Designing a minibinder against TsaE

The target was the tRNA threonylcarbamoyladenosine biosynthesis protein TsaE from Nitrospirota, or possibly one domain of it.

Target sequence: MGNVLKLLSGSEGETVAIGRKVGKYVKDRKIPVCLYGDLGAGKTTLIKGIGSAFGMSERDIGSASFLIVAEHDTVPPLYHIDLYRIEGGEALHELGIWEYMEGEGVAVVEWAERLGERPSDAVAIFLQSAGSAEREIIIEGLDEKDWNNL

Starting binder sequence: DRRRRRRRRYIFMFKDDAGNTYFVTVDGNDVSVTRRSEGGTVRVRRRPLSSLDAFLRRLSRPLRRLIRRFLR

The two are predicted to dock like this:
Amino acid sequence: MGNVLKLLSGSEGETVAIGRKVGKYVKDRKIPVCLYGDLGAGKTTLIKGIGSAFGMSERDIGSASFLIVAEHDTVPPLYHIDLYRIEGGEALHELGIWEYMEGEGVAVVEWAERLGERPSDAVAIFLQSAGSAEREIIIEGLDEKDWNNL
Amino acid sequence: DRRRRRRRRYIFMFKDDAGNTYFVTVDGNDVSVTRRSEGGTVRVRRRPLSSLDAFLRRLSRPLRRLIRRFLR
């Protein structure tokens, strides 16, 4: 756990670029990504970046009311999970959320606060607005040397 | 036949005015609906499109439209 990356994004495009780099890091490692941050903090923009590393277009990633899980047919599969509406661990079990995080694909979880406890093997990303277009992005759980060689 | 890629699959959650929670899974043209209330869980299986339309009419118009966008 010694590695903490602190990044500043000045634009939507920079947030997408950071997301793409995260996607490259986790894709072949099959490491789940847990996103933290308030509504409007840039989580979906970051996920569009992550998805691009899997060959997805930005239009394949989005926020849809009431959508909890989207399984994408990428290789490896990308599972986009949004827990905003989930209250309590019974729903997590019923939906198989932990199975997505432990499976053959890469789970990207929005509102990961709703998991209750942070998965030990996940990349954790904390997004905070730092201005009108600026975002502070804190990434934990990855190897900085591997990140810098992307 | 499908290639090497998995089909896309979507899971929605919503509540009605009576407080029942619905999980709707869309996998191609297959739709599975599970209703959960305080008294227990009732699973609603896939039905022909005409029967699915009758079920969907019980939902608000925005929810009907949202779910139909994910049917193949």
């Amino acid at each position: 756990m010694g590695n903490v990356l602190k990044l500043l994004s000045g634009s939507e495009g920079e947030t997408v670029a950071i997301g793409r780099k995260v996607g490259k890091y986790v894709k072949d490692r099959k490491i789940p990504v847990c996103l933290y941050g308030d509504l409007g903090a840039g989580k979906t923009t970051l996920i569009k970046g992550i998805g691009s590393a899997f060959g997805m277009s930005e239009r394949d990633i989005g926020s849809a009311s009431f959508l909890i899980v989207a399984e994408h047919d990428t290789v490896p599969p990308l599972y986009h999970i949004d827990l905003y509406r989930i209250e309590g661990g019974e729903a997590l079990h019923e939906l198989g959320i932990w199975e997505y995080m432990e499976g053959e694909g890469v789970a990207v979880v929005e509102w990961a606060e709703r998991l209750g406890e942070r998965p030990s093997d996940a990349v954790a990303i904390f997004l905070q607005s730092a201005g009108s277009a600026e975002r502070e992005i804190i990434i934990e759980g990855l190897d900085e040397k591997d990140w810098n060689n992307l | 036949d499908r290639r090497r890629r998995r089909r896309r699959r979507y899971i929605f959650m919503f509540k009605d005015d009576a407080g029942n929670t619905y999980f709707v899974t869309v996998d191609g043209n297959d739709v599975s609906v599970t209703r959960r209330s305080e008294g227990g869980t009732v699973r609603v299986r896939r039905r022909p499109l005409s029967s699915l339309d009758a079920f969907l009419r019980r939902l608000s118009r925005p929810l009907r439209r949202l779910i139909r966008r994910f049917l193949r």

All structures and binding outcomes described here were computed, and none came from an assay.

The first variant changed the binder's Met13 to Ala and Phe23 to Tyr. Met13, in the first strand, had made a backbone hydrogen bond with target Phe66 and rested on Ile68 and Arg85, while Phe23, in the second strand, lay against target Glu94 and Leu95. With these mutations in place, predicted binding fell, and the complex could not be modelled with confidence. Alanine removes most of methionine's greasy surface and tyrosine adds a polar hydroxyl, so either could have been responsible.

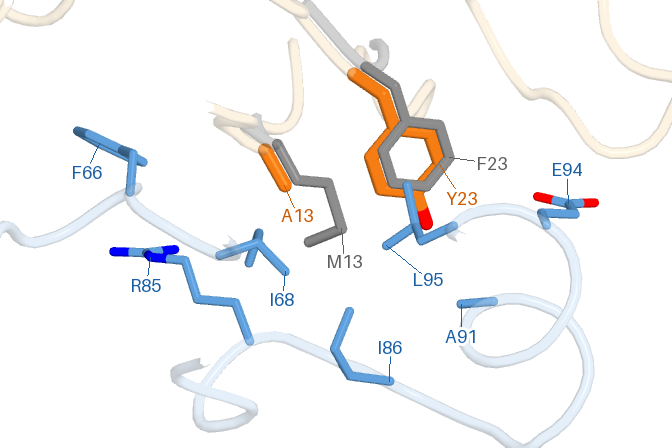
Met13 to Ala and Phe23 to Tyr near target Phe66, Ile68, Arg85, Glu94 and Leu95, with old side chains gray, new ones orange and target residues blue. Here and below, any dashes link polar atoms that lie close in one sampled model; some don't hold up in repeat predictions, and the text doesn't count them.

The starting design remained the working design, and Met13 to Ala was next paired with Thr41 to Ile, at a fourth-strand position that only grazed target Glu94. The predicted interface was likely worse than the working design's. Again no reliable binding arrangement emerged, which cast suspicion on the shared loss of methionine without isolating it.

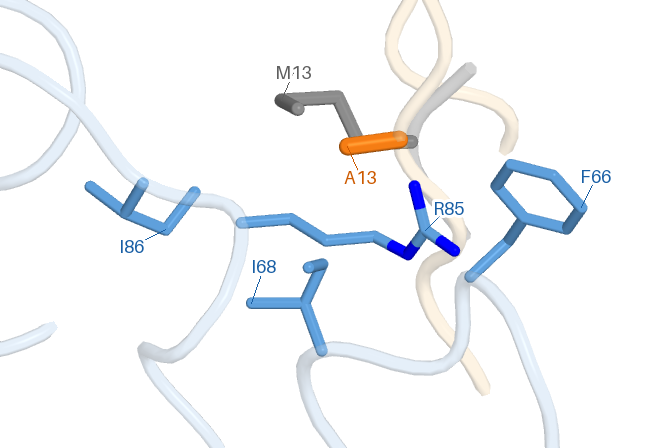
Met13 to Ala beside target Phe66, Ile68, Arg85 and Ile86.

Phe23 to Tyr was then combined with Thr34 to Ile. Third-strand Thr34 had brushed target Glu94, which Phe23 also touched. Binding was predicted to worsen. Tyr23 kept target Leu95 but lost Glu94, Ile34 found no lasting partner, and binder Arg6 left target Pro77. Neither replacement appeared to offer anything for the contacts given up.

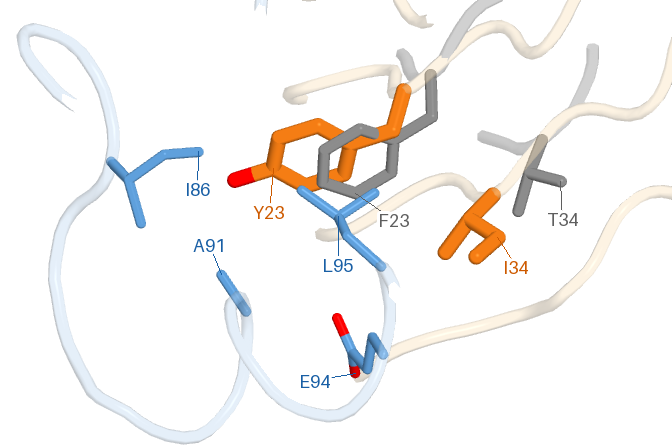
Phe23 to Tyr and Thr34 to Ile near target Ala91, Glu94 and Leu95.

Another variant changed Arg6 to Phe and Tyr10 to Arg. Arg6 had reached from a loop to target Pro77, and first-strand Tyr10 had covered target Leu67 and Ala70. Carrying both, the binder was expected to bind worse than the working design. Its placement was uncertain, but a charged arginine would plausibly be a poor substitute for a ring on that nonpolar patch.

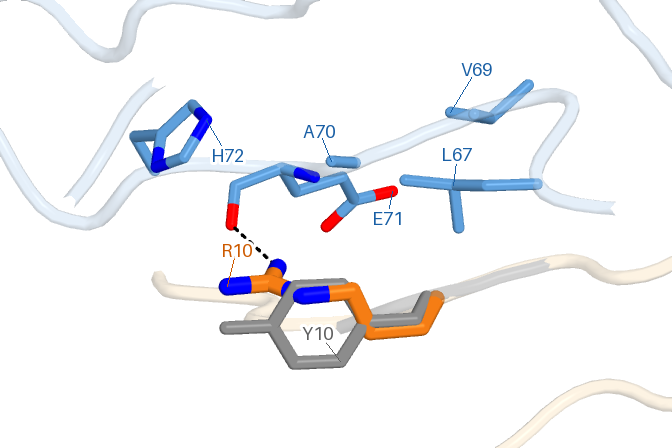
Tyr10 to Arg near target Leu67, Val69 and Ala70.

Ser51 to Glu and Leu66 to Glu followed. Ser51 lay in a loop with no regular target contact, and Leu66, in the second helix, leaned on target Ser65 and Phe66. With the two glutamates in place, predicted binding rose sharply, and this became the working design. Glu51 stayed clear of the target, but Glu66 touched target Ala64, Ser65 and Phe66 and hydrogen-bonded to the backbone of Ser65, Phe66 and Leu67. A carboxylate can accept bonds from a loop's exposed amide groups, as leucine cannot, making Glu66 the likelier contributor. Binder Pro62 also met target Phe66, binder Arg69 bonded to the backbone of target Ser63, and binder Lys15 formed a salt bridge with target Glu87.

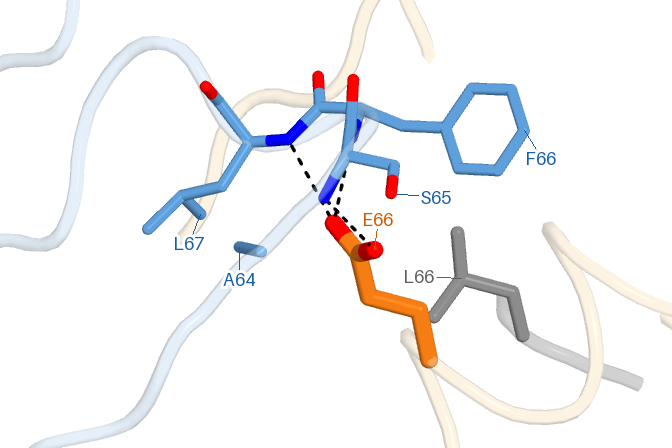
Leu66 to Glu beside target Ala64, Ser65, Phe66 and Leu67.

Farther along that helix, Arg69 was changed to His and Phe70 to Asn. Arg69 had held the target's Ser63 backbone, and Phe70 had covered target Ala64 and Leu67. The modelled interface was likely much worse than the working design's. His69 made no steady contact and Asn70 only skimmed Leu67. The shorter side chains probably loosened both the polar and the nonpolar hold on this loop.

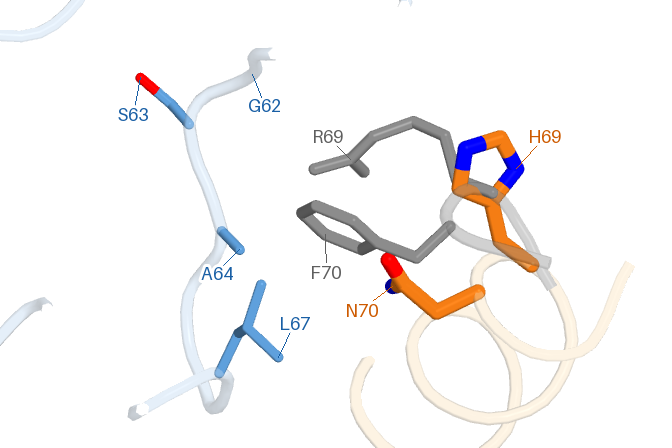
Phe70 to Asn and Arg69 to His near target Ser63, Ala64 and Leu67.

Arg4 to Ser, at a loop position with no stable target contact, was tried with Tyr10 to Phe, at the ring over target Leu67 and Ala70. Predicted binding held about steady, and the working design was retained. Ser4 remained unengaged and Phe10 kept both of tyrosine's partners, suggesting that the hydroxyl was dispensable. The bridge from binder Lys15 to target Glu87 disappeared without an evident net cost.

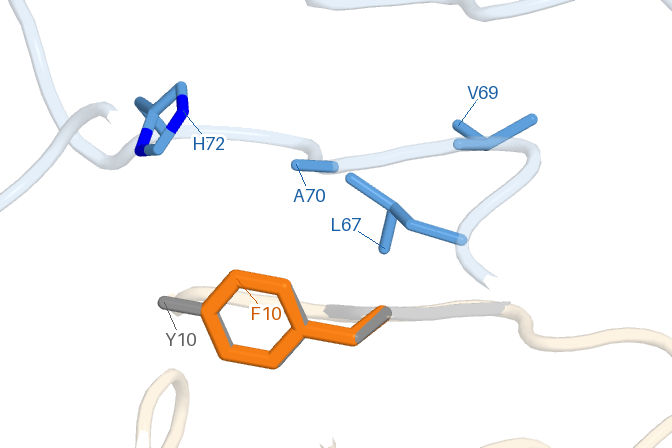
Tyr10 to Phe beside target Leu67 and Ala70.

The next mutations were Asp27 to Arg and Arg36 to Phe. Asp27 sat in a loop without a target partner, whereas third-strand Arg36 formed salt bridges with target Glu90 and Glu94 and lay against the latter. This binder was predicted to bind worse than the working design. Arg27 made no lasting contact, Phe36 touched only Glu94, and binder Phe70 lost target Ala64. Here the ring apparently gained too little in exchange for the salt bridges, though the charge reversal at position 27 may also have mattered.

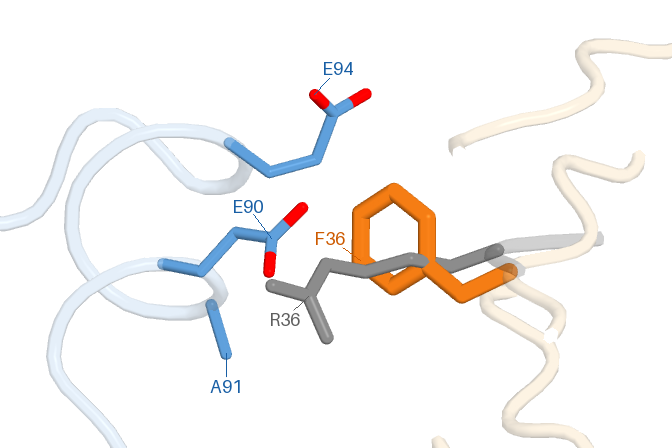
Arg36 to Phe near target Glu90, Ala91 and Glu94.

Arg36 to Phe was then paired with Tyr10 to Phe, replacing the arginine that bridged target Glu90 and Glu94 and the tyrosine on target Leu67 and Ala70. With both phenylalanines, predicted binding rose, and the pair was carried forward in the working design. Phe10 kept its partners, while Phe36 now spread across target Glu90, Ala91 and Glu94. The backbone of binder Gly39 gained a hydrogen bond to Glu90, although the Lys15 salt bridge was lost. A ring can lie on alanine and the carbon stems of glutamates, and this fuller seating may explain the gain. Each mutation had been in an earlier pair that brought no improvement, so neither could take sole credit.

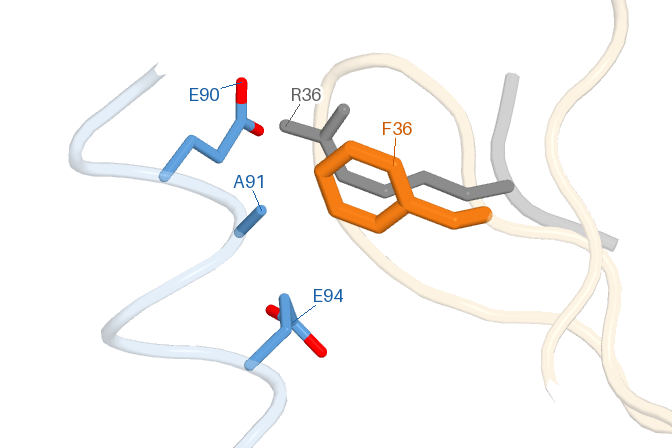
Arg36 to Phe alongside target Glu90, Ala91 and Glu94.

A further variant changed Arg7 to Asn and Thr41 to Ile. Loop residue Arg7 had lightly touched target Glu71 and Asp73, and Thr41 now rested on target Glu94. The computed interface was likely poorer than the working design's. Ile41 stayed on Glu94, but Asn7 lost contact, binder Arg6 left target Asp73, and the Gly39 bond to Glu90 vanished. Removing a positive charge near acidic target residues may have contributed.

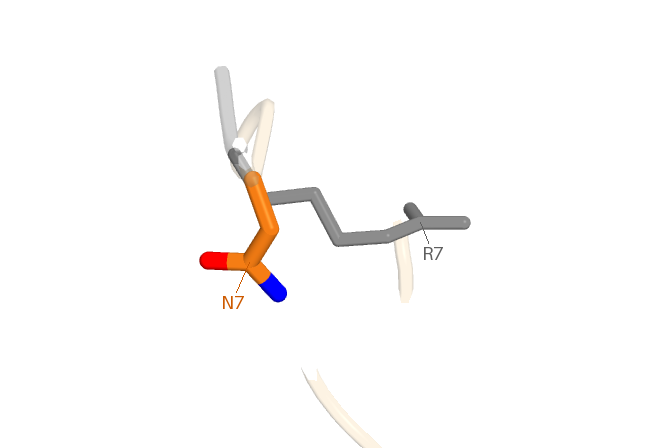
Arg7 to Asn, with no target residue close enough to be drawn.

Met13 to Pro came with Gly40 to Ala. Met13 had paired with the backbone of target Phe66 and touched Ile68 and Arg85, while Gly40 lay at the fringe of target Glu90 and Glu94. Predicted binding worsened greatly, and no dependable model of the complex resulted. Proline lacks an amide hydrogen and distorts strands, so disrupted backbone pairing was a likely cause.

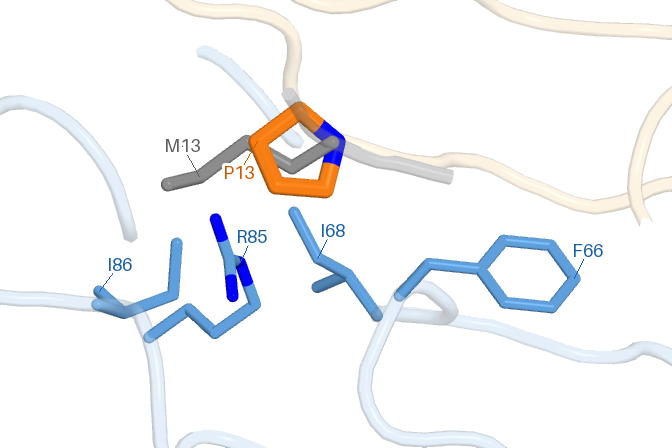
Met13 to Pro near target Phe66, Ile68 and Arg85.

Phe23, on target Leu95, was changed to Val, and second-helix Leu63, on target Phe66, to Phe. Carrying these, the binder was expected to bind far worse than the working design. Both new residues kept those partners, and binder Met13 gained target Ile86. However, binder Ile11 lost target Leu95, and binder Phe36 lost Glu90 and Ala91. Shrinking one hydrophobic residue while enlarging another may have shifted the binder's fit.

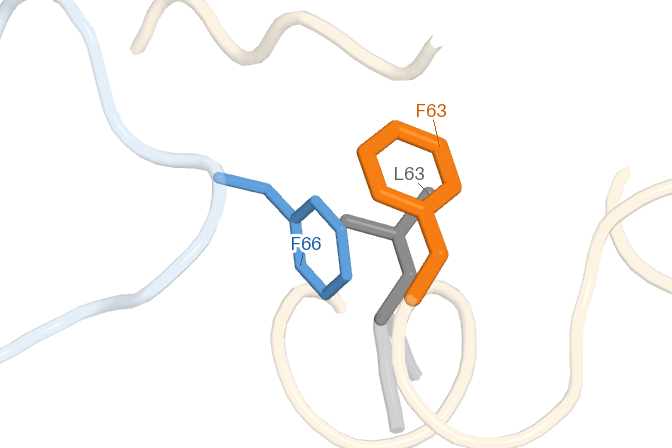
Leu63 to Phe beside target Phe66.

Phe10 to Trp and Glu66 to Arg altered the ring on target Leu67 and Ala70 and the glutamate bonded to the target backbone from Ser65 to Leu67. With them in place, predicted binding fell steeply, leaving no trustworthy placement. Arginine donates hydrogen bonds where glutamate accepts them, so it probably could not satisfy that loop. Tryptophan's bulk may have added to the problem.

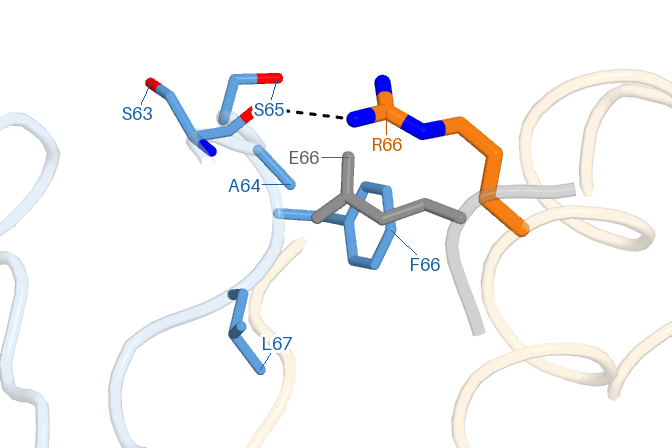
Glu66 to Arg near target Ala64, Ser65, Phe66 and Leu67.

Arg8, a loop residue against target Asp73, was changed to His, together with Met13 to Gln at the site touching target Phe66, Ile68 and Arg85. The predicted interface was likely worse than the working design's. His8 touched target Glu71, His72 and Asp73 and bonded to the Asp73 backbone. Gln13 kept the Phe66 pairing and Ile68 contact, but traded packing on Arg85 for a bond to its backbone. Binder Arg6 lost Asp73, and binder Phe10 lost Leu67. The new polar bonds seemingly did not repay the lost packing.

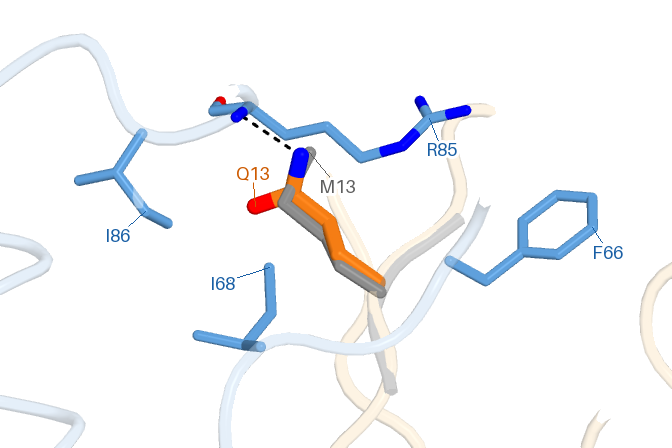
Met13 to Gln beside target Phe66, Ile68 and Arg85.

Within the first strand, Arg9 was changed to Ala and Phe12 to His. Arg9 had engaged target Glu71 through backbone pairing, packing and a salt bridge, and Phe12 had nestled against target Phe66 and Leu67. Binding was predicted to worsen markedly, and the binder could not be positioned reliably. Losing the salt bridge and putting a polar ring on a greasy surface were both plausible causes.

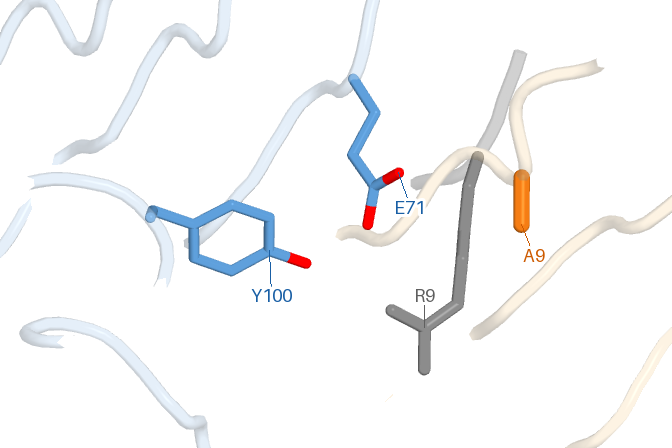
Arg9 to Ala near target Glu71 and Tyr100, with the variant laid onto the earlier design's pose.

Ile11 to Met and Phe12 to Leu changed neighbors in the same strand. Ile11 had paired with the backbone of target Ile68 and Val69 and touched Val69 and Leu95, while Phe12 lay on target Phe66 and Leu67. This binder was computed to bind much worse than the working design. The new residues kept all those contacts, Met11 added packing on Ile68, and binder Ile67 and Phe70 reached target Phe66. Binder Arg8 lost Asp73, however, and Phe36 lost Glu90 and Ala91. The local contacts did not explain so large a drop, though β-branched and aromatic residues may support this strand better.

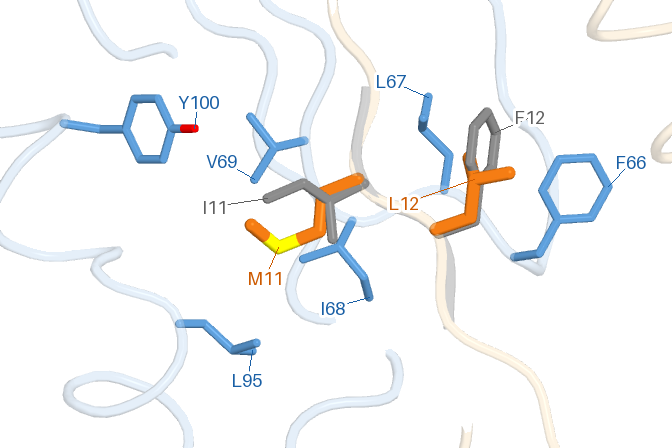
Ile11 to Met and Phe12 to Leu near target Phe66, Leu67, Ile68, Val69 and Leu95.

Arg5, in a loop with no steady target contact, was changed to Trp, and second-helix Pro62, against target Phe66, to Thr. With this pair, predicted binding fell substantially. Trp5 found no partner and Thr62 still touched Phe66. Binder Met13 gained target Ile86 and binder Glu66 gained a bond to target Ser65, but Phe36 lost Glu90 and Ala91 and Gly39 lost its bond to Glu90. Replacing a rigid proline may have changed how the binder sat, though the contacts left the cause unclear.

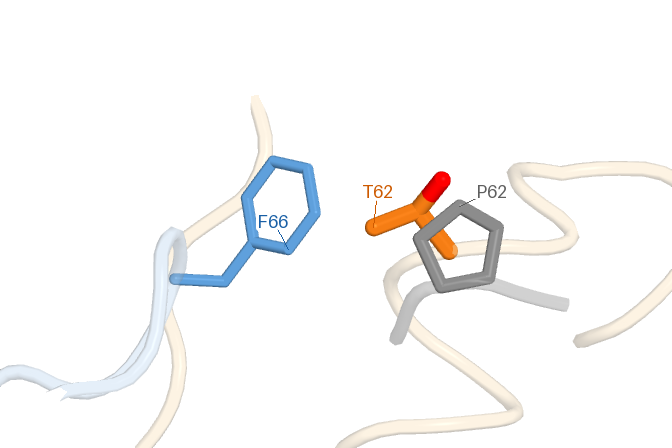
Pro62 to Thr beside target Phe66.

Phe36 to Lys and Gly39 to Asn replaced the ring across target Glu90, Ala91 and Glu94 and the loop glycine bonded to Glu90. The modelled interface was likely worse than the working design's. Lys36 formed salt bridges with both glutamates but packed only on Glu94, Asn39 made no stable contact, and binder Arg6 lost target Asp73. Charge pairing at this site apparently did not make up for a well-seated ring and the glycine's backbone bond.

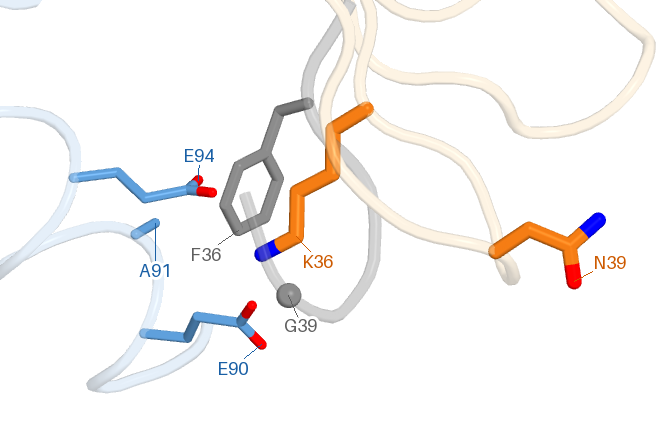
Phe36 to Lys and Gly39 to Asn near target Glu90, Ala91 and Glu94.

The best design overall carried Tyr10 to Phe, Arg36 to Phe, Ser51 to Glu and Leu66 to Glu. It was predicted to bind far better than the starting design, and its interface was modelled with confidence.

Final binder sequence: DRRRRRRRRFIFMFKDDAGNTYFVTVDGNDVSVTRFSEGGTVRVRRRPLSELDAFLRRLSRPLRREIRRFLR

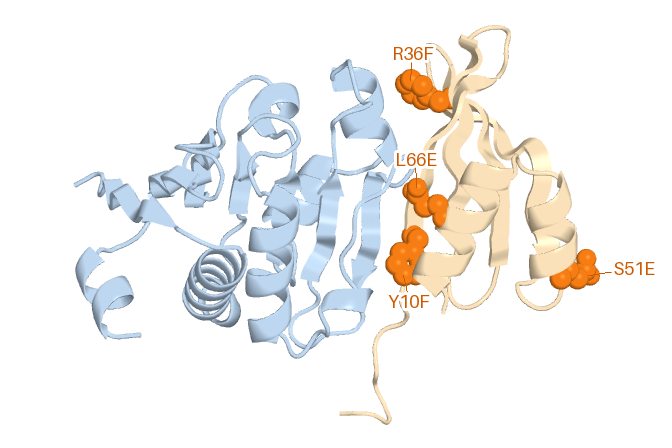
The whole final complex, with the target pale blue, the binder pale orange and side chains that differ from the start as orange spheres.

For this target, the predictions favored a binder strand at positions 9 to 13 paired with the target backbone from Phe66 to Glu71. Its preferred side chains were arginine at 9 for target Glu71, phenylalanine or tyrosine at 10, isoleucine at 11, phenylalanine at 12 and methionine at 13. In the binder's second helix, they favored glutamate at 66 and arginine at 69 for the backbone of the target's Ser63 to Leu67 loop, with Pro62, Leu63 and Phe70 supplying nonpolar cover. Binder Phe23 suited target Leu95, and binder Phe36 suited Glu90, Ala91 and Glu94 when it lay across all three, with Gly39 bonded alongside.

Since mutations came in pairs, individual preferences remained inferences. The predictions argued against proline or alanine at 13, polar replacements for the hydrophobic contacts, a positive charge at 66, and removing the arginines near target Glu71 and Asp73. Even hydrophobic swaps in the core of the interface fared poorly in the models, where they coincided with Phe36 slipping off target Glu90 and Ala91.